# Designing an antibody against the thioesterase YigI

The surface this antibody covers on YigI, a bacterial medium/long-chain acyl-CoA thioesterase, is built mainly from helices and neighboring loops. It mixes nonpolar side chains with polar and charged ones. All the structures and binding effects described here come from computation, and none has been measured.

The target sequence is: MTQQPPQSEPTQSPAEVLAFANQVIAAQSFSTLIGAQFTDITPSQATLRVPLREDLRQHHGFAHGGLMSAMADISLTFIGALALGPNVLTSEFKINFVRPGVGEELVSRASVVSATKRQAVTRCDIYAVKGGDEKLVATALGTIVLADVPTSAANGPTTETEGS

The starting binder is an Fv, a pair of heavy and light variable domains: VH: EVKLLESGPGLVQPSQTLSLTCTVSGFSFTNDGTSWVRQPPGKGLEWIAAIDKWGDKYYNSALKSRLSINRDTSKSQVFLKMNSLQTEDTAIYFCTRELLMVPLAYWGPGTMVTVSS VL: DIQMTQSPPSLSASLGDKVTITCQASQDISTYLAWYQQKPGKAPRQLIRYANMRALGTPSRFSGSGSGRDFSFSISNVASEDIASYYCLQSYDLGTFGAGTKLEIK

This is the structural model for those sequences.
Amino acid sequence: MTQQPPQSEPTQSPAEVLAFANQVIAAQSFSTLIGAQFTDITPSQATLRVPLREDLRQHHGFAHGGLMSAMADISLTFIGALALGPNVLTSEFKINFVRPGVGEELVSRASVVSATKRQAVTRCDIYAVKGGDEKLVATALGTIVLADVPTSAANGPTTETEGS
Amino acid sequence: EVKLLESGPGLVQPSQTLSLTCTVSGFSFTNDGTSWVRQPPGKGLEWIAAIDKWGDKYYNSALKSRLSINRDTSKSQVFLKMNSLQTEDTAIYFCTRELLMVPLAYWGPGTMVTVSS
Amino acid sequence: DIQMTQSPPSLSASLGDKVTITCQASQDISTYLAWYQQKPGKAPRQLIRYANMRALGTPSRFSGSGSGRDFSFSISNVASEDIASYYCLQSYDLGTFGAGTKLEIK
Repeated sequence: MTQQPPQSEPTQSPAEVLAFANQVIAAQSFSTLIGAQFTDITPSQATLRVPLREDLRQHHGFAHGGLMSAMADISLTFIGALALGPNVLTSEFKINFVRPGVGEELVSRASVVSATKRQAVTRCDIYAVKGGDEKLVATALGTIVLADVPTSAANGPTTETEGS
Repeated sequence: EVKLLESGPGLVQPSQTLSLTCTVSGFSFTNDGTSWVRQPPGKGLEWIAAIDKWGDKYYNSALKSRLSINRDTSKSQVFLKMNSLQTEDTAIYFCTRELLMVPLAYWGPGTMVTVSS
Repeated sequence: DIQMTQSPPSLSASLGDKVTITCQASQDISTYLAWYQQKPGKAPRQLIRYANMRALGTPSRFSGSGSGRDFSFSISNVASEDIASYYCLQSYDLGTFGAGTKLEIK
């Protein structure tokens, strides 16, 4: 008699993390409208890509500043939510446009600069990709805060903390 | 691939203290939150405790006075203690782990604890 | 403390049926609800998180819906491998499982 194959347990994997991230942003129709998708998620960085369609360009044929601002908002907020928990709001962000967005797609790479339980400062850098080459076209810094709602078990204050 | 493995005493007597260890091995993104869940034979699932990535501790309200959760992040281990065991504490004890923002996303195989004279 | 009322406690279905399981929370829990499948002798497997988001590898015939207090989980086109117990979990404040629903194929 052959041994029954072991039953596999659910495991954390890069593909599962990525699938979850894309489920989160796809819940907003605007992310779907612009074709935004995460392509890589690590503990320290999230990578968002948008193919640069004609209707996402401004009158000179460059990526629209509004598009780059939307990518920043999505990226900064998402990486902040990874640090704080899912119920977050963007308090503010600033974006600097440093080069015309010329290429086949835009890529945003976001990371956490600093975090507490209730607030994260996050950054992203946005690149235009042409022929495999990347050029920096925008950089942004933002403040992400927990929304004022009852907390989950993972995010609530408590009278007990990890002791020494 | 991440693997979770619970270890514990198997058989314990009433009034004793249960000590369980969850060991995380293989690929893992961070010291994500870890929870303990138990299941008495033939019964449903009961969440009992959690420790989040910040080290904050959460307990099932009905069991809180008997529970203590701790961790050693350098060894990728989470510990559960339960005082004053009774036969009703007989159960399979699972550790489960957060997937970034998703609580109790993946689970160890569980360890059976029998509380009997 | 948040209570979760899951129903029905058991279901009997034919292959190809659609079945629906519900969970009701004692207070608003937004979308902080997950659904688990547990086959006999195995650890639970999370099928759905945040009320309606399938885990990777969850077949599309499994679906979840709801927000606030009322949540539903459905299996369309029930198959023999779906014989299991199903549980909801709220994670809004601490954790609370529903009592479970045992699915059998007649």

Residues are numbered sequentially along each chain, without a standard antibody scheme. Binder residues are called heavy or light, and the CDRs are the antibody's binding loops. Each mutant is made from, and compared with, the baseline, meaning the best design so far.

1. With threonine in place of light Ser91, in CDR-L3, is the mutant going to bind the target worse? No, it is predicted to bind about equally. Serine has no steady contact with the target, and threonine only grazes the target's Ser152. The extra methyl group seems to have little to press against. The baseline stays.

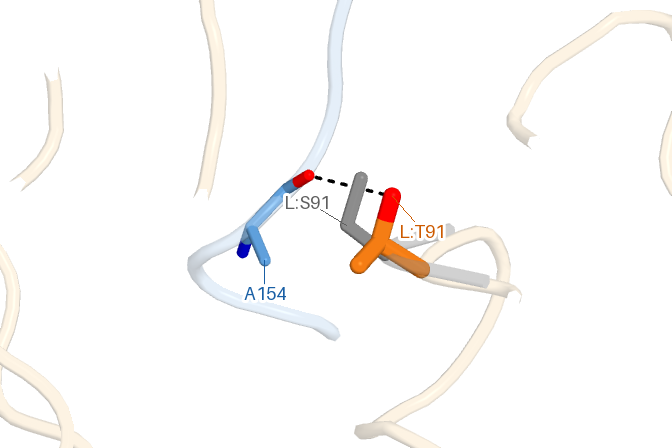
Threonine replaces light Ser91 near the target's Ala154, with the old side chain gray, the new one orange and target residues blue. Throughout, dashed lines are the polar contacts of just the one model drawn; the text goes by what most predictions agree on, which may be fewer bonds.

2. Which word fits binding with phenylalanine in place of light Met53, in CDR-L2: stronger or weaker? Stronger, by prediction. Methionine only brushes the target's Phe20 and Gln23, whereas phenylalanine packs against its Gln23 and Val24. A flat, rigid ring probably covers this helix face better than a flexible chain does. The binder also shifts, and heavy Phe29 and Tyr106 lose some packing while heavy Ile51 and Lys57 reach the target's tail. This mutant becomes the baseline.

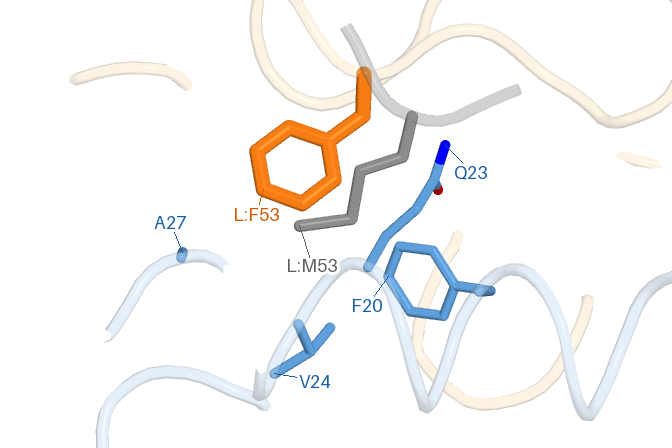
Phenylalanine replaces light Met53 beside the target's Phe20, Gln23, Val24 and Ala27.

3. Given tryptophan in place of heavy Phe29, in CDR-H1, and isoleucine in place of heavy Val102, in CDR-H3, does the binder hold more tightly or more loosely? More tightly, the prediction says. Tryptophan keeps phenylalanine's contacts with the target's Thr42 and Pro43 and adds Pro14, while isoleucine rests on the target's Phe20 as valine did. As the pose shifts, heavy Met101 reaches the target's Phe78, although some contacts with the tail disappear. Larger nonpolar side chains may fill the space better, but neither swap can claim the gain alone. Both are carried forward.

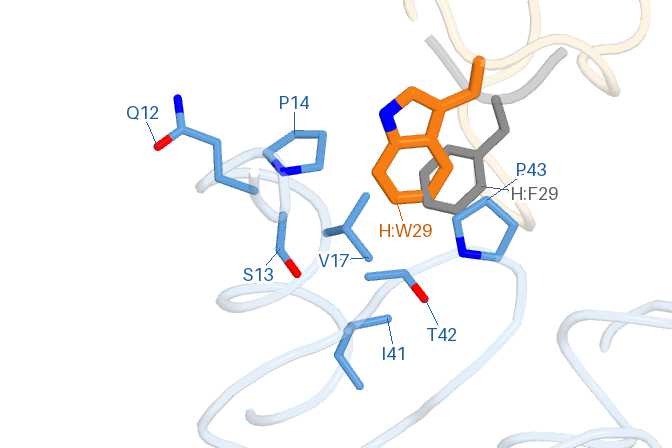
Tryptophan replaces heavy Phe29 among target residues including Pro14, Val17, Ile41, Thr42 and Pro43.

4. Would you keep or drop a heavy-chain mutant with tyrosine in place of Trp29 and, in CDR-H3, valine in place of Leu100, leucine in place of Met101 and valine in place of Ile102? Drop it; predicted binding suffers. Tyrosine gains the target's Val17 and a hydrogen bond to its Ile41 backbone, but gives up Pro14. Heavy Leu101 touches the target's Gly85 and misses Phe78, while the two valines keep their predecessors' partners. Light Leu56 also loses its backbone hydrogen bond to the target's Glu16. A new hydrogen bond is no guarantee of improvement, and the blame cannot be divided among these swaps.

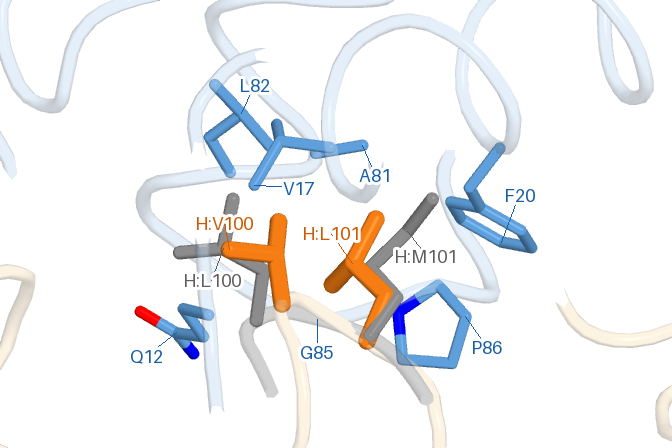
Leucine replaces heavy Met101 and valine replaces heavy Leu100 near the target's Val17, Phe20 and Leu82, with the old binder laid onto the new pose.

5. Will serine in place of heavy Asp56, in CDR-H2, together with tryptophan in place of heavy Ile102, make binding worse? Yes, it is predicted to be far worse. Aspartate's salt bridge with the target's Lys117 becomes a hydrogen bond from a neutral side chain. Tryptophan still lies on the target's Phe20, but neighboring heavy Met101 comes away from Phe78 and Ala81, and light Leu56 again loses its hydrogen bond. The missing charge, crowding by the large ring, or both could be responsible. Neither swap is kept.

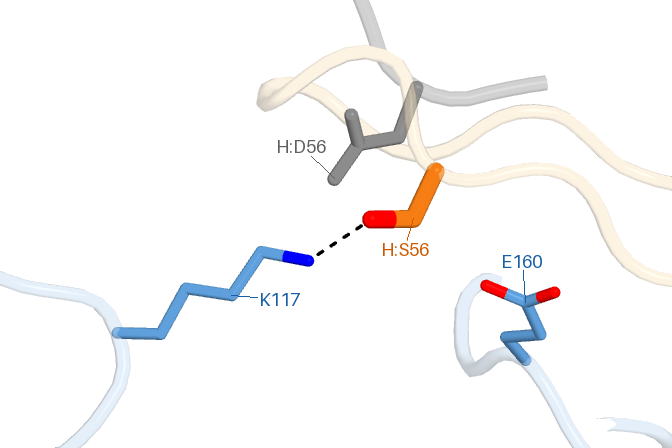
Serine replaces heavy Asp56 near the target's Lys117 and Glu160.

6. Is binding stronger or weaker with isoleucine in place of heavy Leu100 and glutamine in place of light Arg54, in CDR-L2? Neither; it is computed to be about equal. Isoleucine meets the target's Val17 and Leu82, just as leucine does. Light residue 54 bonds to the target's Gln23 through its backbone, which likely explains why the bond survives a change of side chain. The baseline is unchanged.

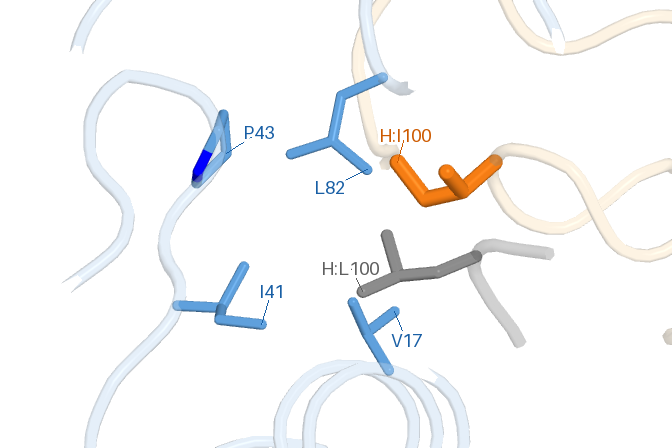
Isoleucine replaces heavy Leu100 near the target's Val17, Ile41, Pro43 and Leu82.

7. Can you tell whether glycine in place of heavy Leu100, with leucine in place of heavy Met101, tightens or loosens binding? It tightens predicted binding. Glycine gives up the packing on the target's Val17 and scarcely reaches Leu82. Heavy Leu101, however, keeps methionine's contacts with the target's Phe20, Phe78, Ala81, Leu82 and Pro86 and adds Gly85. Heavy Ile102 now meets the target's Glu16, and heavy Phe27 its Pro14. Glycine may give the loop room or freedom to settle. Leucine was also present in mutant 4, so its value may depend on its neighbors. The pair enters the baseline.

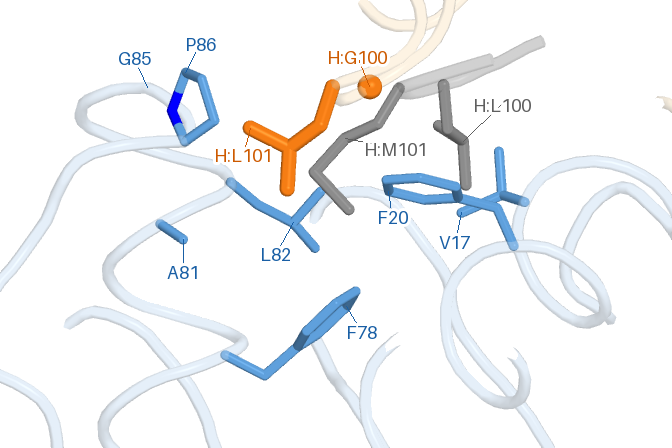
Leucine replaces heavy Met101 and glycine replaces heavy Leu100 near the target's Val17, Phe20, Phe78, Leu82 and Pro86.

8. Would you keep tyrosine in place of heavy Asp56 along with tyrosine in place of light Arg49, a framework residue? Drop them; predicted binding suffers badly. The heavy tyrosine packs against the target's Lys117 without pairing with its charge. The light tyrosine keeps arginine's contact with the target's Phe20 but forfeits the salt bridge to Glu16. Heavy Asp52 takes up Lys117 instead, while light Arg54 loses its bond to the target's Gln23. Aromatic rings appear to be poor substitutes for these charges, though the separate costs are unknown.

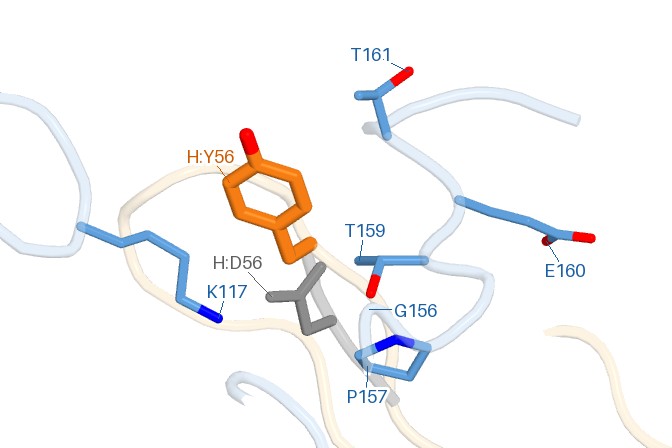
Tyrosine replaces heavy Asp56 near the target's Lys117, Pro157 and Thr161.

9. Suppose CDR-H1 has leucine in place of heavy Phe27 and glutamine in place of heavy Asp32, while CDR-L3 has threonine in place of light Ser91 and alanine in place of light Gly95. Is this mutant going to bind worse? No, it is expected to bind better. Leucine gives up phenylalanine's packing on the target's Pro14, and none of the new residues touches the target steadily. The pose shifts, but the contacts do not explain the gain. All these swaps join the baseline.

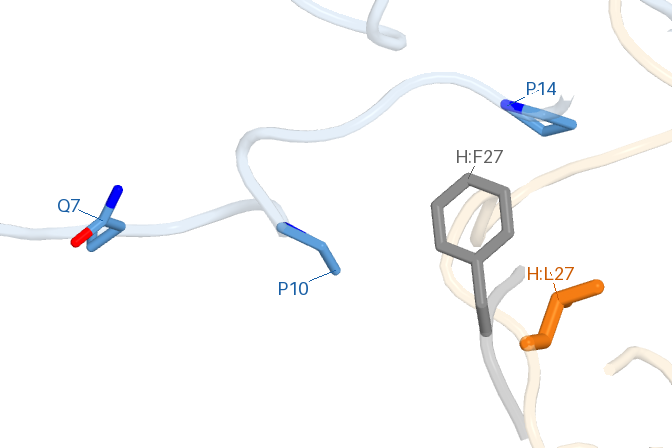
Leucine replaces heavy Phe27 near the target's Gln7, Pro10 and Pro14.

10. Pick the word for binding with serine in place of heavy Gly100: stronger or weaker? Weaker, in the model. Serine merely skims the target's Val17 and Leu82. Meanwhile the pose shifts, so that heavy Trp29 loses the target's Leu82 and heavy Ile102 loses its Glu16. This lone swap suggests that the current loop relies on glycine's small size or backbone freedom, and that a hydroxyl offers little beside these nonpolar residues. Glycine stays.

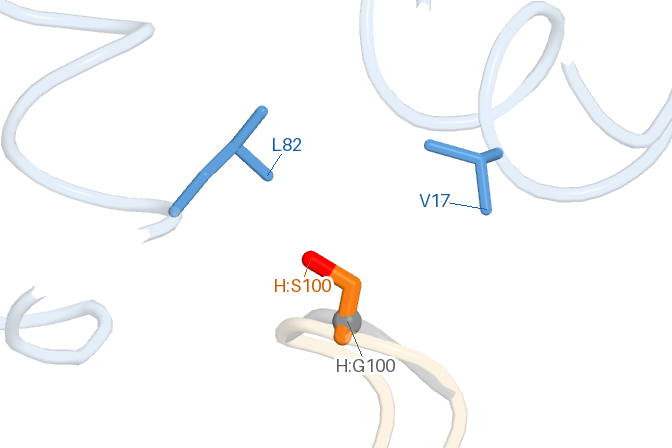
Serine replaces heavy Gly100 near the target's Val17 and Leu82, with the old binder laid onto the new pose.

11. Take asparagine in place of heavy Asp56, glutamine in place of heavy Leu99 in CDR-H3, and, in CDR-L2, methionine in place of light Ala55 and proline in place of light Leu56. Does this mutant bind more tightly or more loosely? Far more loosely, by prediction, and it yields no reliable bound structure, so only the old contacts can guide us. Heavy Asp56 pairs with the target's Lys117, and heavy Leu99 lies against its Pro14, Glu16 and Val17. Light Ala55 grazes the target's Glu16, while light Leu56 packs on Ala15 and Glu16 and bonds to the latter through its backbone. Losing a charge, a nonpolar side chain and, with proline, a backbone hydrogen donor could each hurt. The baseline stands.

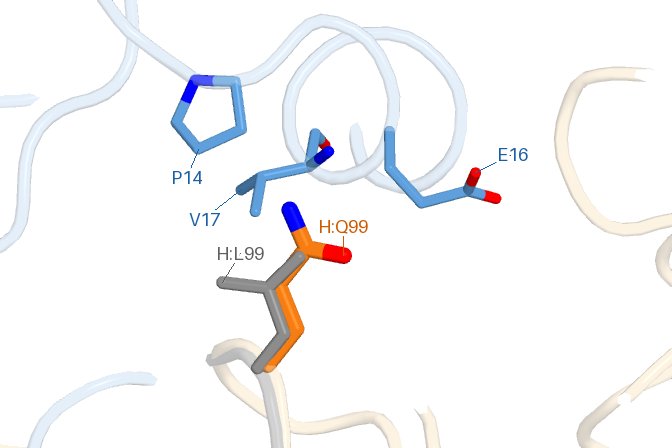
Glutamine replaces heavy Leu99 near the target's Pro14, Glu16 and Val17, with the mutant laid onto the earlier design's pose.

12. Would you keep or drop leucine in place of light Tyr50, in CDR-L2? Drop it; computed binding weakens. Tyrosine spans the target's Phe20 and Pro86, whereas leucine reaches only Phe20. Aromatic rings stack well against proline, and the shorter leucine probably cannot bridge from the helix to that loop.

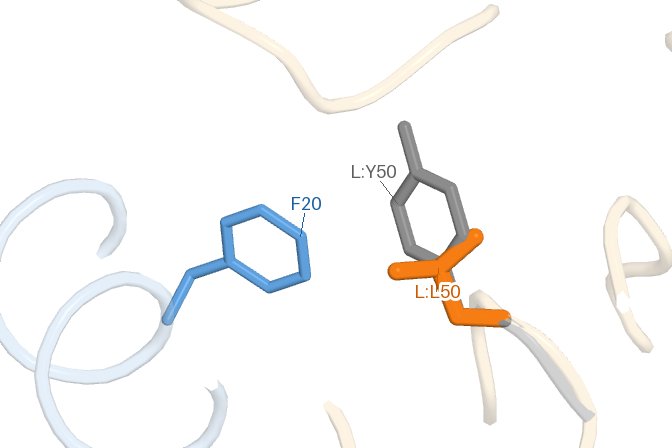
Leucine replaces light Tyr50 beside the target's Phe20, with the old binder laid onto the new pose.

13. Does binding get worse with threonine in place of heavy Gly100 and proline in place of light Ala55? Yes, the prediction is much worse. Threonine packs on the target's Leu82, which glycine hardly reaches, and proline grazes the target's Glu16 as alanine does. But heavy Trp29 loses Leu82, as it did in mutant 10, and light Tyr32 and Leu56 come away from the target's Pro86 and Ala15, respectively. Threonine may displace useful packing, and proline may distort its own loop. Both are left behind.

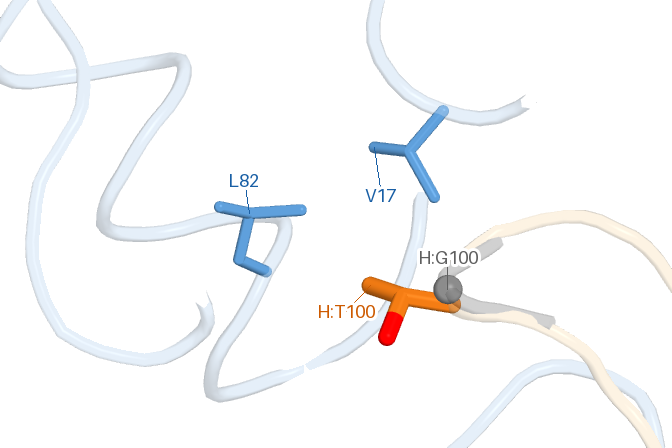
Threonine replaces heavy Gly100 near the target's Val17 and Leu82, with the old binder laid onto the new pose.

14. With arginine in place of light Tyr92, in CDR-L3, is binding stronger or weaker? Neither; the prediction is about equal. Tyrosine makes only glancing contact with the target's Pro150, while arginine forms a salt bridge with its Asp148. If this edge of the interface is exposed, the new pair may only just repay the cost of displacing water. The baseline keeps tyrosine.

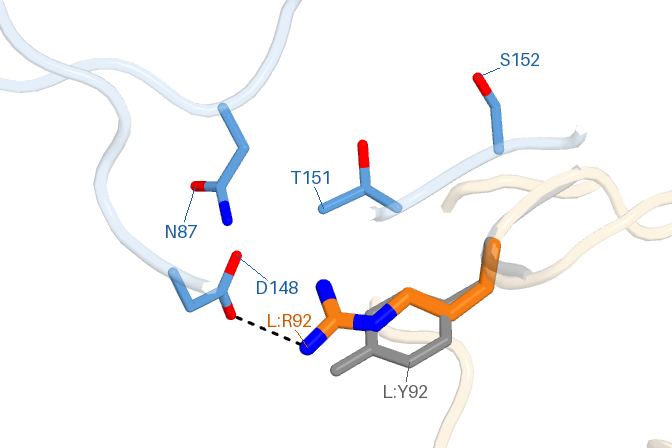
Arginine replaces light Tyr92 near the target's Asn87, Asp148, Thr151 and Ser152, with the old binder laid onto the new pose.

The best design overall is mutant 9, which is predicted to bind far better than the starting antibody, with a confidently modelled interface. It carries heavy Leu27, Trp29, Gln32, Gly100, Leu101 and Ile102, and light Phe53, Thr91 and Ala95.

Its sequence is: VH: EVKLLESGPGLVQPSQTLSLTCTVSGLSWTNQGTSWVRQPPGKGLEWIAAIDKWGDKYYNSALKSRLSINRDTSKSQVFLKMNSLQTEDTAIYFCTRELGLIPLAYWGPGTMVTVSS VL: DIQMTQSPPSLSASLGDKVTITCQASQDISTYLAWYQQKPGKAPRQLIRYANFRALGTPSRFSGSGSGRDFSFSISNVASEDIASYYCLQTYDLATFGAGTKLEIK

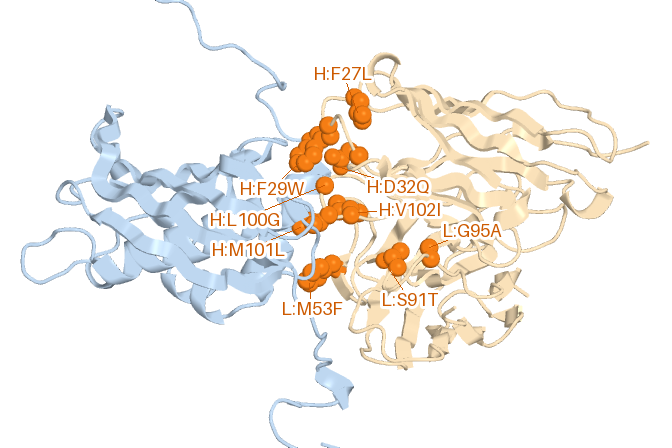
The final complex shows the target in pale blue and the binder in pale orange, with side chains that differ from the start as orange spheres.

What does this target want from a binder? The predictions favor nonpolar packing around its Phe20. Heavy Leu101 covers the patch running from that ring to the target's Phe78, Leu82 and Pro86, with heavy Ile102 alongside. Aromatic side chains suit light positions 50 and 53, reaching the target's Pro86 and Val24, respectively. Nearby, the large ring of heavy Trp29 spans the target's Pro14, Val17, Ile41 to Pro43, and Leu82, while heavy Leu99 adds packing on Pro14 and Val17. In this final setting, glycine is favored at heavy position 100.

The favored designs also retain opposite charges for the target's Lys117 and Glu16, supplied by heavy Asp56 and light Arg49, although neither was swapped alone. Hydrogen bonds involving the backbone tie heavy Lys53 to the target's Leu82 and Ala83, light Arg54 to its Gln23, and light Leu56 to its Glu16.

The predictions argue against serine at heavy position 100 and against trading the ring of light Tyr50 for leucine. Less certainly, because other swaps came with them, they discourage neutralizing heavy Asp56 or light Arg49, placing threonine at heavy 100 or tryptophan at heavy 102, and putting proline at light 55 or 56. The extra contacts tried at the CDR-L3 edge bring no predicted gain on their own.